Client: Let's work from two sequences. The first is the target, a CARD domain-containing protein from Percomorphaceae, possibly just one domain of it: ICCQLLRRVLRFIQSISGPVLSSLLDKLLEKKVITAAEREEADTKHNKSERARCVFDTVYNKGEAAWLQMTKFLREEDPFLCKHLGIETE
The second is the starting binder, a nanobody, numbered sequentially along the chain: DVQLQASGGGSVQAGGSLRLSCVASQNIFNMYLMGWYRQVPGSQRERVALIRGDETSYAGSVEGRFTISRDNAKNSIYLQMNNLKPEDSAVYYCRAVLDGIYWGQGTQVTVSS

The predicted pose of the binder on its target:
């Protein structure tokens, strides 16, 4: 489990673009998947990689419903990343 | 700042074809991702076709009928739309991702029965 999760989180961090990550945060806040405090915490990170890791960890720890909301967004905004993560692209 | 200008929309009967064009103000070779979205009034903007390098991705509703392509020399992407259906009627928007997310102003496609 930790090896598969680590691979997925590393691929997310390495592959998501800064603009798409910011748009994801906006959507997650709009859908109340994350709180304003959680969005602010992500925004304190020094670089894209740390921000991406923060977002991934936050959503993962919130469980399956939060994860599905994020993957729905990613399918619309960056289906190539979804494919790279092993998430369905349909 | 990237400016995108979409064109090629119009009215056509079902079964017809249209070709949309989107010209970028900057070199599209450097874009992370480009593509087309569409929106019917009262609905969310939805993905139609995206291109990244040589890879393409299509919404299920248009796969097999629409083809996205790019021409780096002309800083343009295109959407060839064949076998058009009334449900394809929408405003089509070009999008580019680089240091931000940029949208064109849209071009209306209307498909009549």
């Amino acid at each position: 489990i930790c090896c598969q999760l680590l691979r997925r989180v590393l691929r997310f961090i390495q592959s998501i673009s800064g603009p798409v990550l910011s748009s994801l945060l906006d959507k997650l806040l709009e859908k109340k998947v994350i709180t304003a405090a959680e969005r602010e915490e992500a925004d304190t990170k020094h670089n894209k990689s740390e921000r991406a890791r923060c977002v991934f960890d936050t959503v993962y720890n919130k469980g399956e419903a939060a994860w599905l909301q994020m993957t729905k967004f990613l399918r619309e905004e960056d289906p190539f990343l979804c494919k790279h993560l092993g998430i369905e692209t349909e | 700042d990237v400016q995108l200008q979409a064109s090629g929309g119009g009215s056509v009967q079902a079964g017809g074809s249209l070709r949309l064009s989107c010209v970028a103000s900057q070199n599209i070779f450097n874009m992370y991702l480009m593509g087309w979205y569409r929106q019917v009034p009262g609905s969310q903007r939805e993905r139609v076709a995206l291109i990244r390098g040589d890879e393409t991705s299509y919404a299920g509703s248009v796969e097999g009928r629409f083809t996205i392509s790019r021409d780096n020399a002309k800083n343009s992407i295109y959407l060839q739309m064949n076998n058009l259906k009334p449900e394809d009627s929408a405003v089509y928007y070009c999008r580019a991702v680089l240091d931000g997310i940029y949208w064109g102003q849209g071009t209306q496609v209307t498909v009549s029965s």
Where do they meet?

Consultant: On a target surface built from two stretches, S15 to P19 and R75 to F80. From the binder's CDR1, Y32 hydrogen-bonds to the backbone of S15 and to D78, and also packs against S17 and D78, while L33 rests on D78 and F80. In CDR2, L50 and S57 cover P79 and F80, and R52 and E55 touch F80. In CDR3, R95 pairs with E77 through a salt bridge and a hydrogen bond to its backbone, while V97 and I101 lean on P19. Two framework residues help: R47 forms a salt bridge with E76, and Y37 bonds to E76's backbone. The structures here, like every verdict on binding that follows, come out of computation; none of it has been measured.

Client: Then the starting design is our reference. The first step pairs Y32V in CDR1 with R95K in CDR3. Relative to the reference, would that be expected to raise or lower binding to the target?

Consultant: Lower it, most likely, and by a lot. In the reference, Y32 bonds to S15 and D78 while R95 holds E77. With both substitutions, the model finds no placement it trusts, so no new contacts can be read. Valine has no hydroxyl and cannot replace tyrosine's side-chain hydrogen bonds, which may be part of the reason. The pair doesn't show how much each change costs. The reference is unchanged.

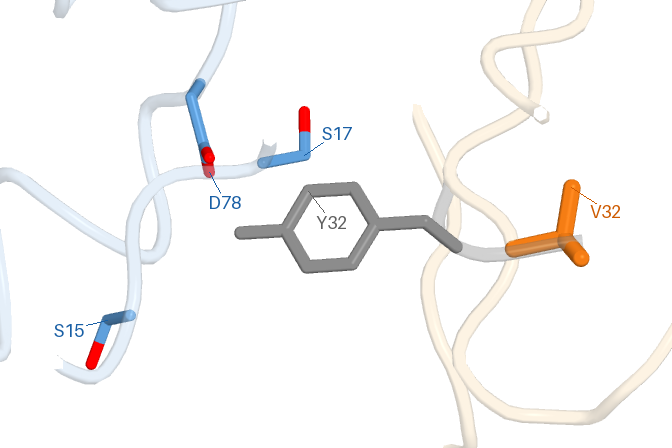
Close-up of Y32V, with the old side chain in gray, the new one in orange, and target residues S15, S17 and D78 in blue. Throughout, dashed lines are the polar contacts of just the one model drawn; the discussion ignores those that don't recur across predictions.

Client: The next step keeps R95K but pairs it with D99Y, also in CDR3. Is this variant worse at binding than the reference?

Consultant: Yes, worse by prediction, though not as drastically as the last one. K95 keeps both the salt bridge and the backbone hydrogen bond to target E77, as one might expect from another positively charged side chain. Residue 99 only grazes P19, whether it is aspartate or tyrosine. The contacts therefore don't explain the loss, and either substitution could be responsible. We stay with the starting design.

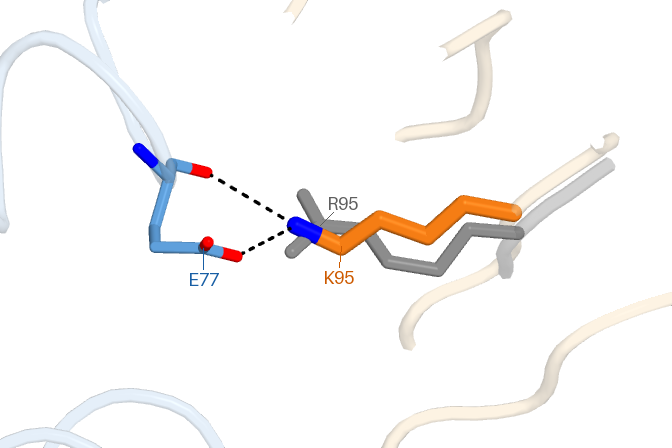
Close-up of R95K beside target residue E77.

Client: Now CDR2: L50S together with R52L. Give a verdict: tighter, looser, or same binding?

Consultant: Looser, by a wide margin in the prediction. L50 packs on target P79 and F80, and R52 lies against F80. Once both are changed, the modelled complex has no dependable arrangement. Serine is smaller and more polar than leucine, so it probably covers those two hydrophobic residues poorly. R52L came along with it, so its own share is unknown. The reference holds.

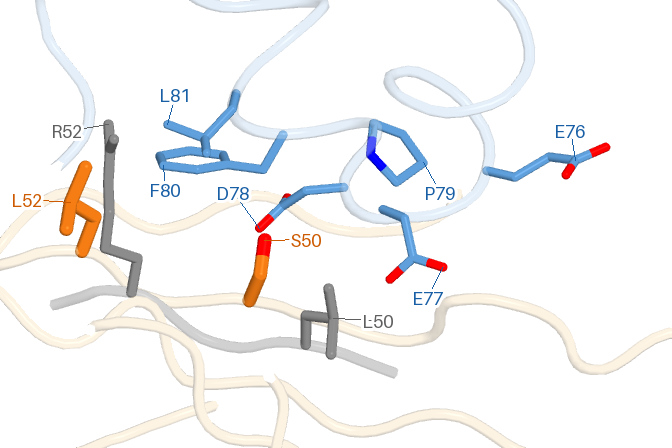
Close-up of L50S and R52L, with target residues E76, E77, D78, P79, F80 and L81.

Client: Staying in CDR2, take E55R with S57D. Relative to the reference, would they be expected to raise or lower binding?

Consultant: Raise it, most likely. R55 still packs on target F80, as E55 did. D57 keeps S57's contacts with P79 and F80 and adds a salt bridge to K83. That new pairing of opposite charges is a plausible source of the gain, although the two substitutions weren't separated. V97 loses its packing on P19 along the way, so the improvement isn't simply a matter of more contact. Both substitutions carry forward, and this is now the reference.

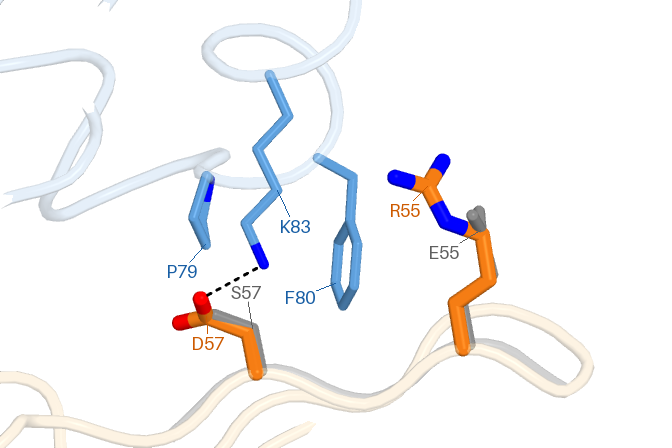
Close-up of S57D and E55R, with target residues P79, F80 and K83.

Client: From that new reference, the next step is Y32H in CDR1 plus D57V in CDR2. Is the variant worse at binding than the reference?

Consultant: Yes, far worse as predicted. Y32 was bonded to S15 and D78, and D57 was paired with K83. The variant's predicted position is too uncertain to say what replaces those contacts. Valine carries no charge, so it can't form the salt bridge to K83, and that likely hurts. Histidine is still aromatic and polar but lacks tyrosine's hydroxyl. The damage can't be divided between them, and E55R and S57D stay in place.

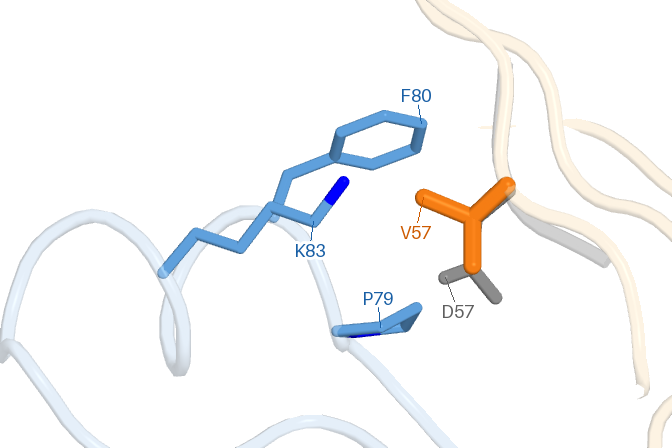
Close-up of D57V, with target residues P79, F80 and K83.

Client: Next come L33Q in CDR1 and V97I in CDR3. Your verdict: tighter, looser, or same binding?

Consultant: Tighter, according to the prediction. L33 packed on target D78 and F80; Q33 still packs on F80 but now hydrogen-bonds to D78. V97 had only marginal contact with S17, P19 and V20, whereas I97 packs properly on P19 and V20. A polar side chain facing an aspartate and a larger hydrophobic one facing proline and valine both make chemical sense, but the credit belongs to the pair. Both join E55R and S57D in the reference.

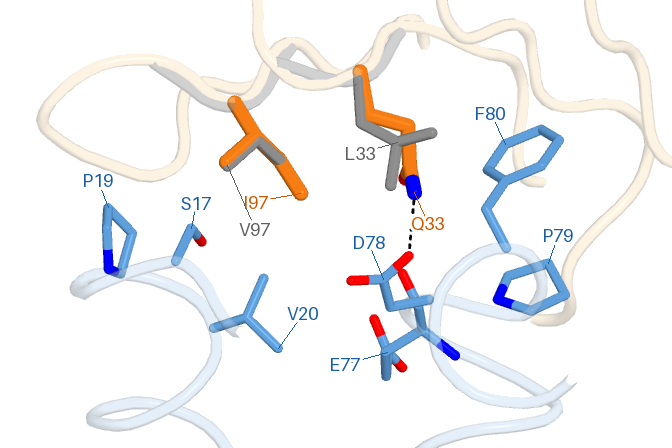
Close-up of L33Q and V97I, with target residues S17, P19, V20, E77, D78, P79 and F80.

Client: What about Q33T in CDR1 with I101S in CDR3? Relative to the reference, would binding be expected to rise or fall?

Consultant: Fall, most likely, and steeply. Q33 links to D78 and F80, and I101 packs on P19. The model can't place this variant with any assurance. Threonine is shorter than glutamine and may not serve both D78 and F80, while serine offers P19 little hydrophobic surface. Which loss matters more is open. The reference remains as it was.

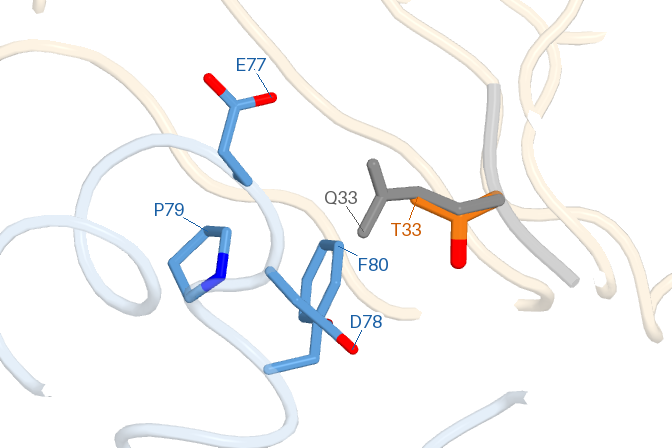
Close-up of Q33T laid onto the earlier design's pose, with target residues E77, D78, P79 and F80.

Client: Then R55K in CDR2 and L98D in CDR3. Is that variant worse at binding than the reference?

Consultant: No, the two are predicted to be comparable. K55 packs on target F80 just as R55 does; both are long and positively charged, so the exchange is a mild one. Residue 98 has only a glancing contact with P19 before and after, which may be why even a switch from leucine to aspartate passes. I97 does lose its packing on P19, with no overall penalty. With no gain to adopt, the reference keeps R55 and L98.

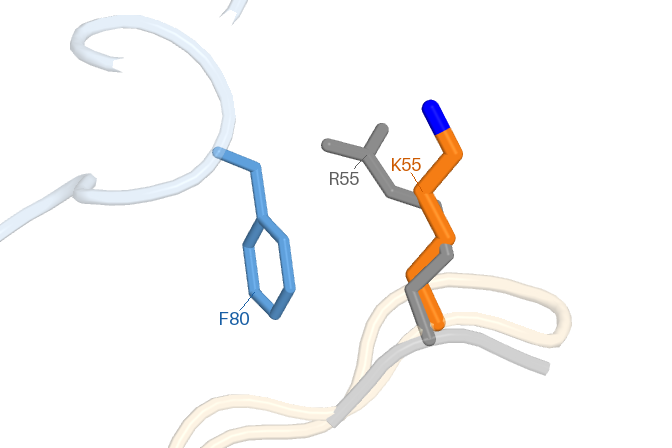
Close-up of R55K beside target residue F80.

Client: Q33E in CDR1 and D57S in CDR2 come next. Tighter, looser, or same?

Consultant: Looser, and the predicted drop is large. Q33's hydrogen bond to D78 and D57's salt bridge to K83 are both at stake, and no reliable complex emerges with the new residues. Glutamate would put a negative charge near the negative D78, and serine has no charge to offer K83. Either could contribute. The reference doesn't move.

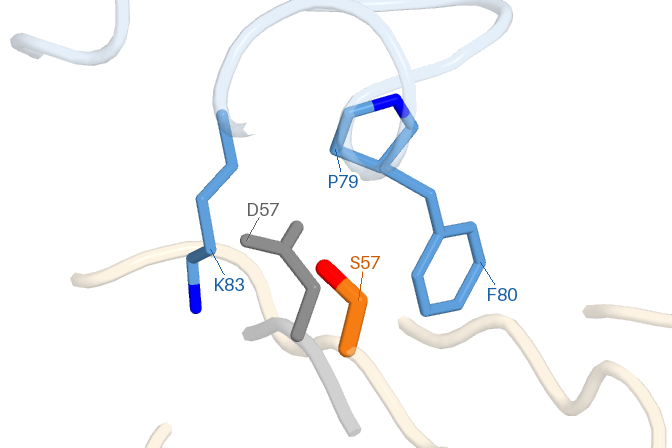
Close-up of D57S, with target residues P79, F80 and K83.

Client: Back to CDR1 with Y32W, again alongside R95K in CDR3. Would this be expected to raise or lower binding relative to the reference?

Consultant: Lower it, most likely, and substantially. Here the model moves the binder to another part of the target. W32 bonds to the backbone of Y60 and packs on Y60, G63, E64 and W67, while K95 forms a salt bridge with E64 instead of E77. Tryptophan is aromatic but larger than tyrosine and has no hydroxyl, so it may not suit the original spot beside S15 and D78. The pairing leaves that unproven, and the reference stands.

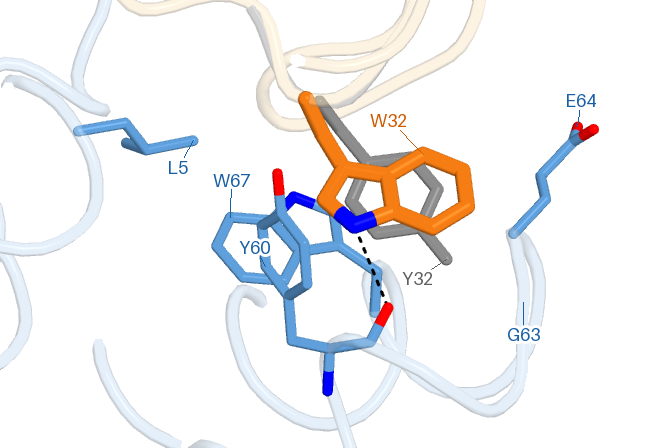
Close-up of Y32W in its new pose with the old binder laid onto it, and target residues L5, Y60, G63, E64 and W67.

Client: Two CDR3 substitutions now: R95L and I97L. Is this variant worse at binding than the reference?

Consultant: Yes, much worse in the prediction. R95 is the partner of target E77, and I97 packs on P19 and V20. The variant yields no trustworthy pose. Leucine has no charge with which to answer E77, which is the likelier problem, since I97L merely swaps one hydrophobic side chain for another of the same size. That remains an inference, because they were changed together. The reference is retained.

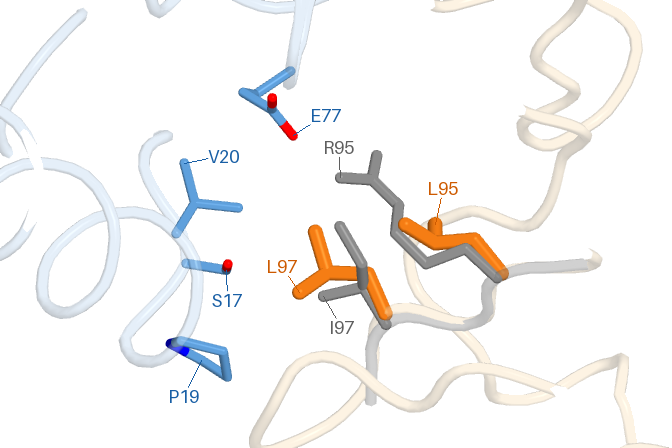
Close-up of I97L and R95L laid onto the earlier design's pose, with target residues S17, P19, V20 and E77.

Client: Consider R52S in CDR2 with L98F in CDR3. Tighter, looser, or same binding?

Consultant: About the same, by prediction. S52 still touches target F80, so arginine's length and charge don't seem essential there. F98 makes the same slight contact with P19 as L98. Elsewhere, R47 gains packing on P79 while I97 loses its packing on P19, and these shifts may roughly offset each other. The reference keeps R52 and L98.

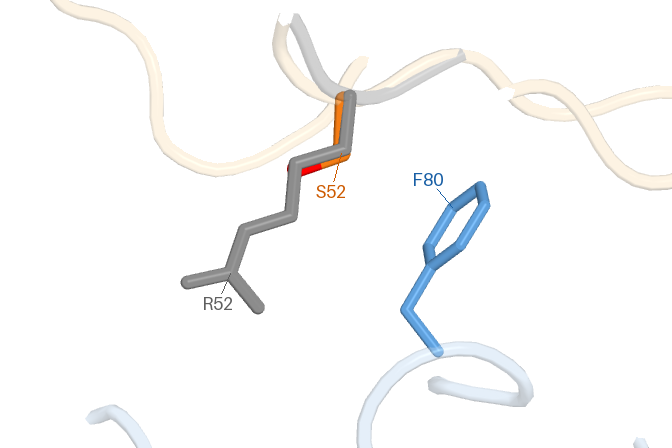
Close-up of R52S beside target residue F80.

Client: Now D99S and I101F, both in CDR3. Relative to the reference, would they be expected to raise or lower binding?

Consultant: Lower it, most likely. That is surprising from the contacts: F101 reaches P19, V20 and S23, where I101 packs on P19 alone, and framework Y37 gains a hydrogen bond to E77. S99 stays at the margin near P19, like D99. Nothing visible at the interface accounts for the loss, so extra contact shouldn't be read as better binding. The reference is kept.

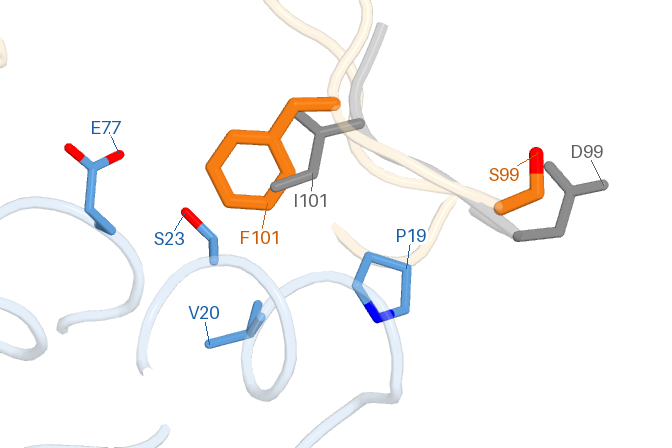
Close-up of I101F and D99S, with target residues P19, V20, S23 and E77.

Client: L50S returns, this time with I97T in CDR3. Is the variant worse at binding than the reference?

Consultant: Yes, far worse as modelled. L50 covers P79 and F80, and I97 covers P19 and V20. With serine and threonine there, the predicted complex loses any clear arrangement. Both replacements are more polar than the residues they displace, a poor match for hydrophobic neighbors. L50S has now failed with two different partners, which strengthens the case against it without isolating it. No change to the reference.

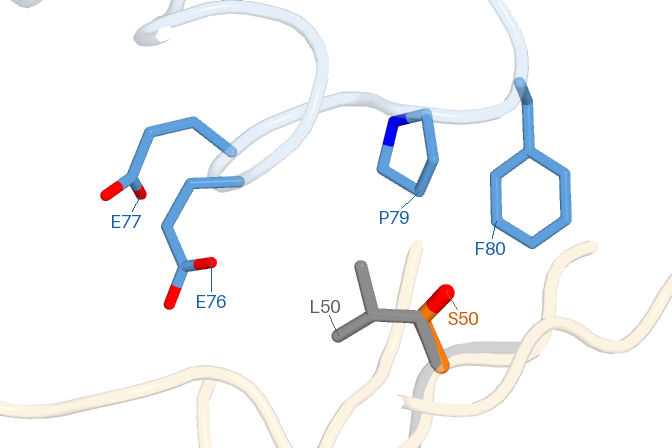
Close-up of L50S laid onto the earlier design's pose, with target residues E76, E77, P79 and F80.

Client: Next, R52Y in CDR2 and G100H in CDR3. Tighter, looser, or same?

Consultant: Looser, with a large predicted loss. Y52 still packs on target F80, H100 only brushes P19 as G100 did, and R47 even gains packing on P79. The one visible cost is that Y32 no longer packs on D78. Both new side chains are bulkier than the serine tolerated at 52 or the glycine at 100, so crowding is possible, but the contacts don't settle it. The reference is unaffected.

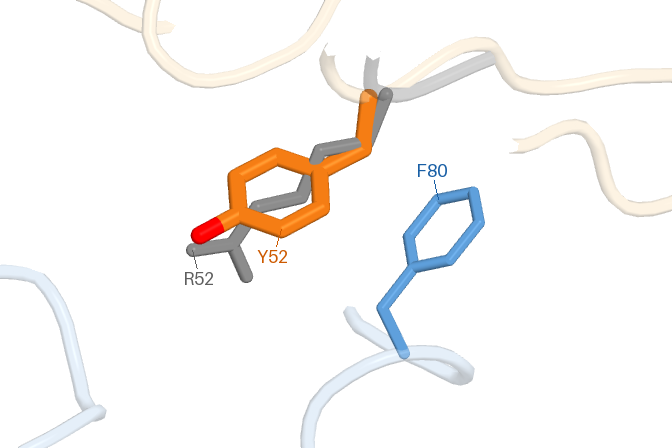
Close-up of R52Y beside target residue F80.

Client: Q33F in CDR1 with I101M in CDR3: would binding be expected to rise or fall against the reference?

Consultant: Fall, most likely, and heavily. Q33's bond to D78 and I101's packing on P19 give way to a complex the model can't pin down. Phenylalanine's side chain can't hydrogen-bond to D78, which may matter. Still, the original L33 couldn't either, so that alone isn't a full explanation. Methionine remains hydrophobic, and its effect is unclear. The reference stays put.

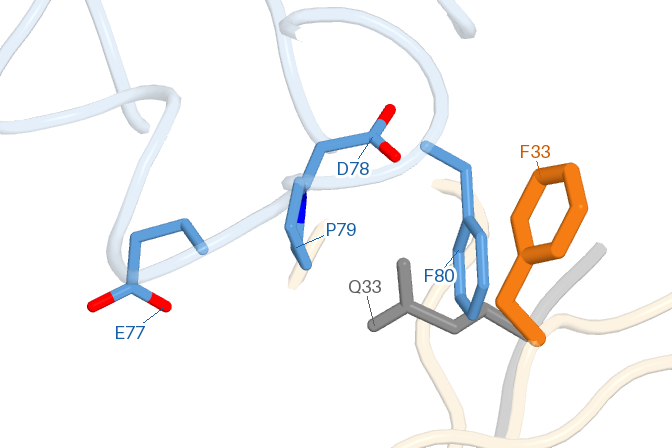
Close-up of Q33F laid onto the earlier design's pose, with target residues E77, D78, P79 and F80.

Client: And I51T in CDR2 with D99G in CDR3? Is that worse at binding than the reference?

Consultant: Yes, worse by prediction. Yet residue 51 has the same faint contact with target F80 either way, and residue 99 the same with P19. The contacts give no reason for the drop, and the pair doesn't reveal which substitution causes it. The reference is not replaced.

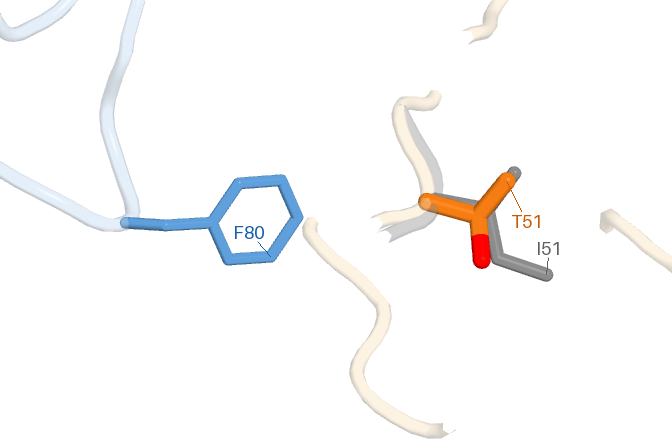
Close-up of I51T beside target residue F80.

Client: So which design finishes as the best?

Consultant: The one carrying E55R, S57D, L33Q and V97I. It is predicted to bind far better than the starting nanobody, though confidence in its modelled interface is only moderate. Its sequence is: DVQLQASGGGSVQAGGSLRLSCVASQNIFNMYQMGWYRQVPGSQRERVALIRGDRTDYAGSVEGRFTISRDNAKNSIYLQMNNLKPEDSAVYYCRAILDGIYWGQGTQVTVSS

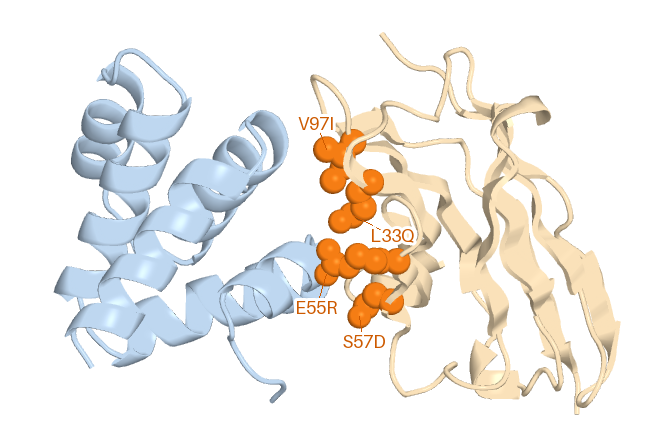
The whole complex, with the target in pale blue, the binder in pale orange, and the side chains that differ from the start shown as orange spheres.

Client: What does this target want from a binder, then?

Consultant: The predictions favor a polar and charged frame around a hydrophobic center. At 32, keep tyrosine, which joins an aromatic ring to a hydroxyl beside S15 and D78; valine, histidine and tryptophan all accompany large losses. At 95, favor arginine facing E77. Lysine can make the same contacts, but every variant containing it does worse, and so does the one with leucine. At 57, aspartate suits K83, while valine and serine appear only in failures. At 33, glutamine serves D78 and F80 better than the threonine, glutamate or phenylalanine variants suggest they would.

For the center, keep leucine at 50 over P79 and F80, and avoid serine. Isoleucine at 97 comes with a gain, though two variants lose its P19 packing without binding worse. Keep isoleucine at 101 too, since serine, methionine and even the better-packed phenylalanine all coincide with losses. Positions 55 and 98 look forgiving: lysine works at 55, and aspartate or phenylalanine at 98. Position 52 accepts serine, but tyrosine there is risky. Leave D99 alone as well; all three replacements accompany weaker predicted binding, for reasons the contacts don't show. Because substitutions came in pairs, these are preferences, not proofs about single residues.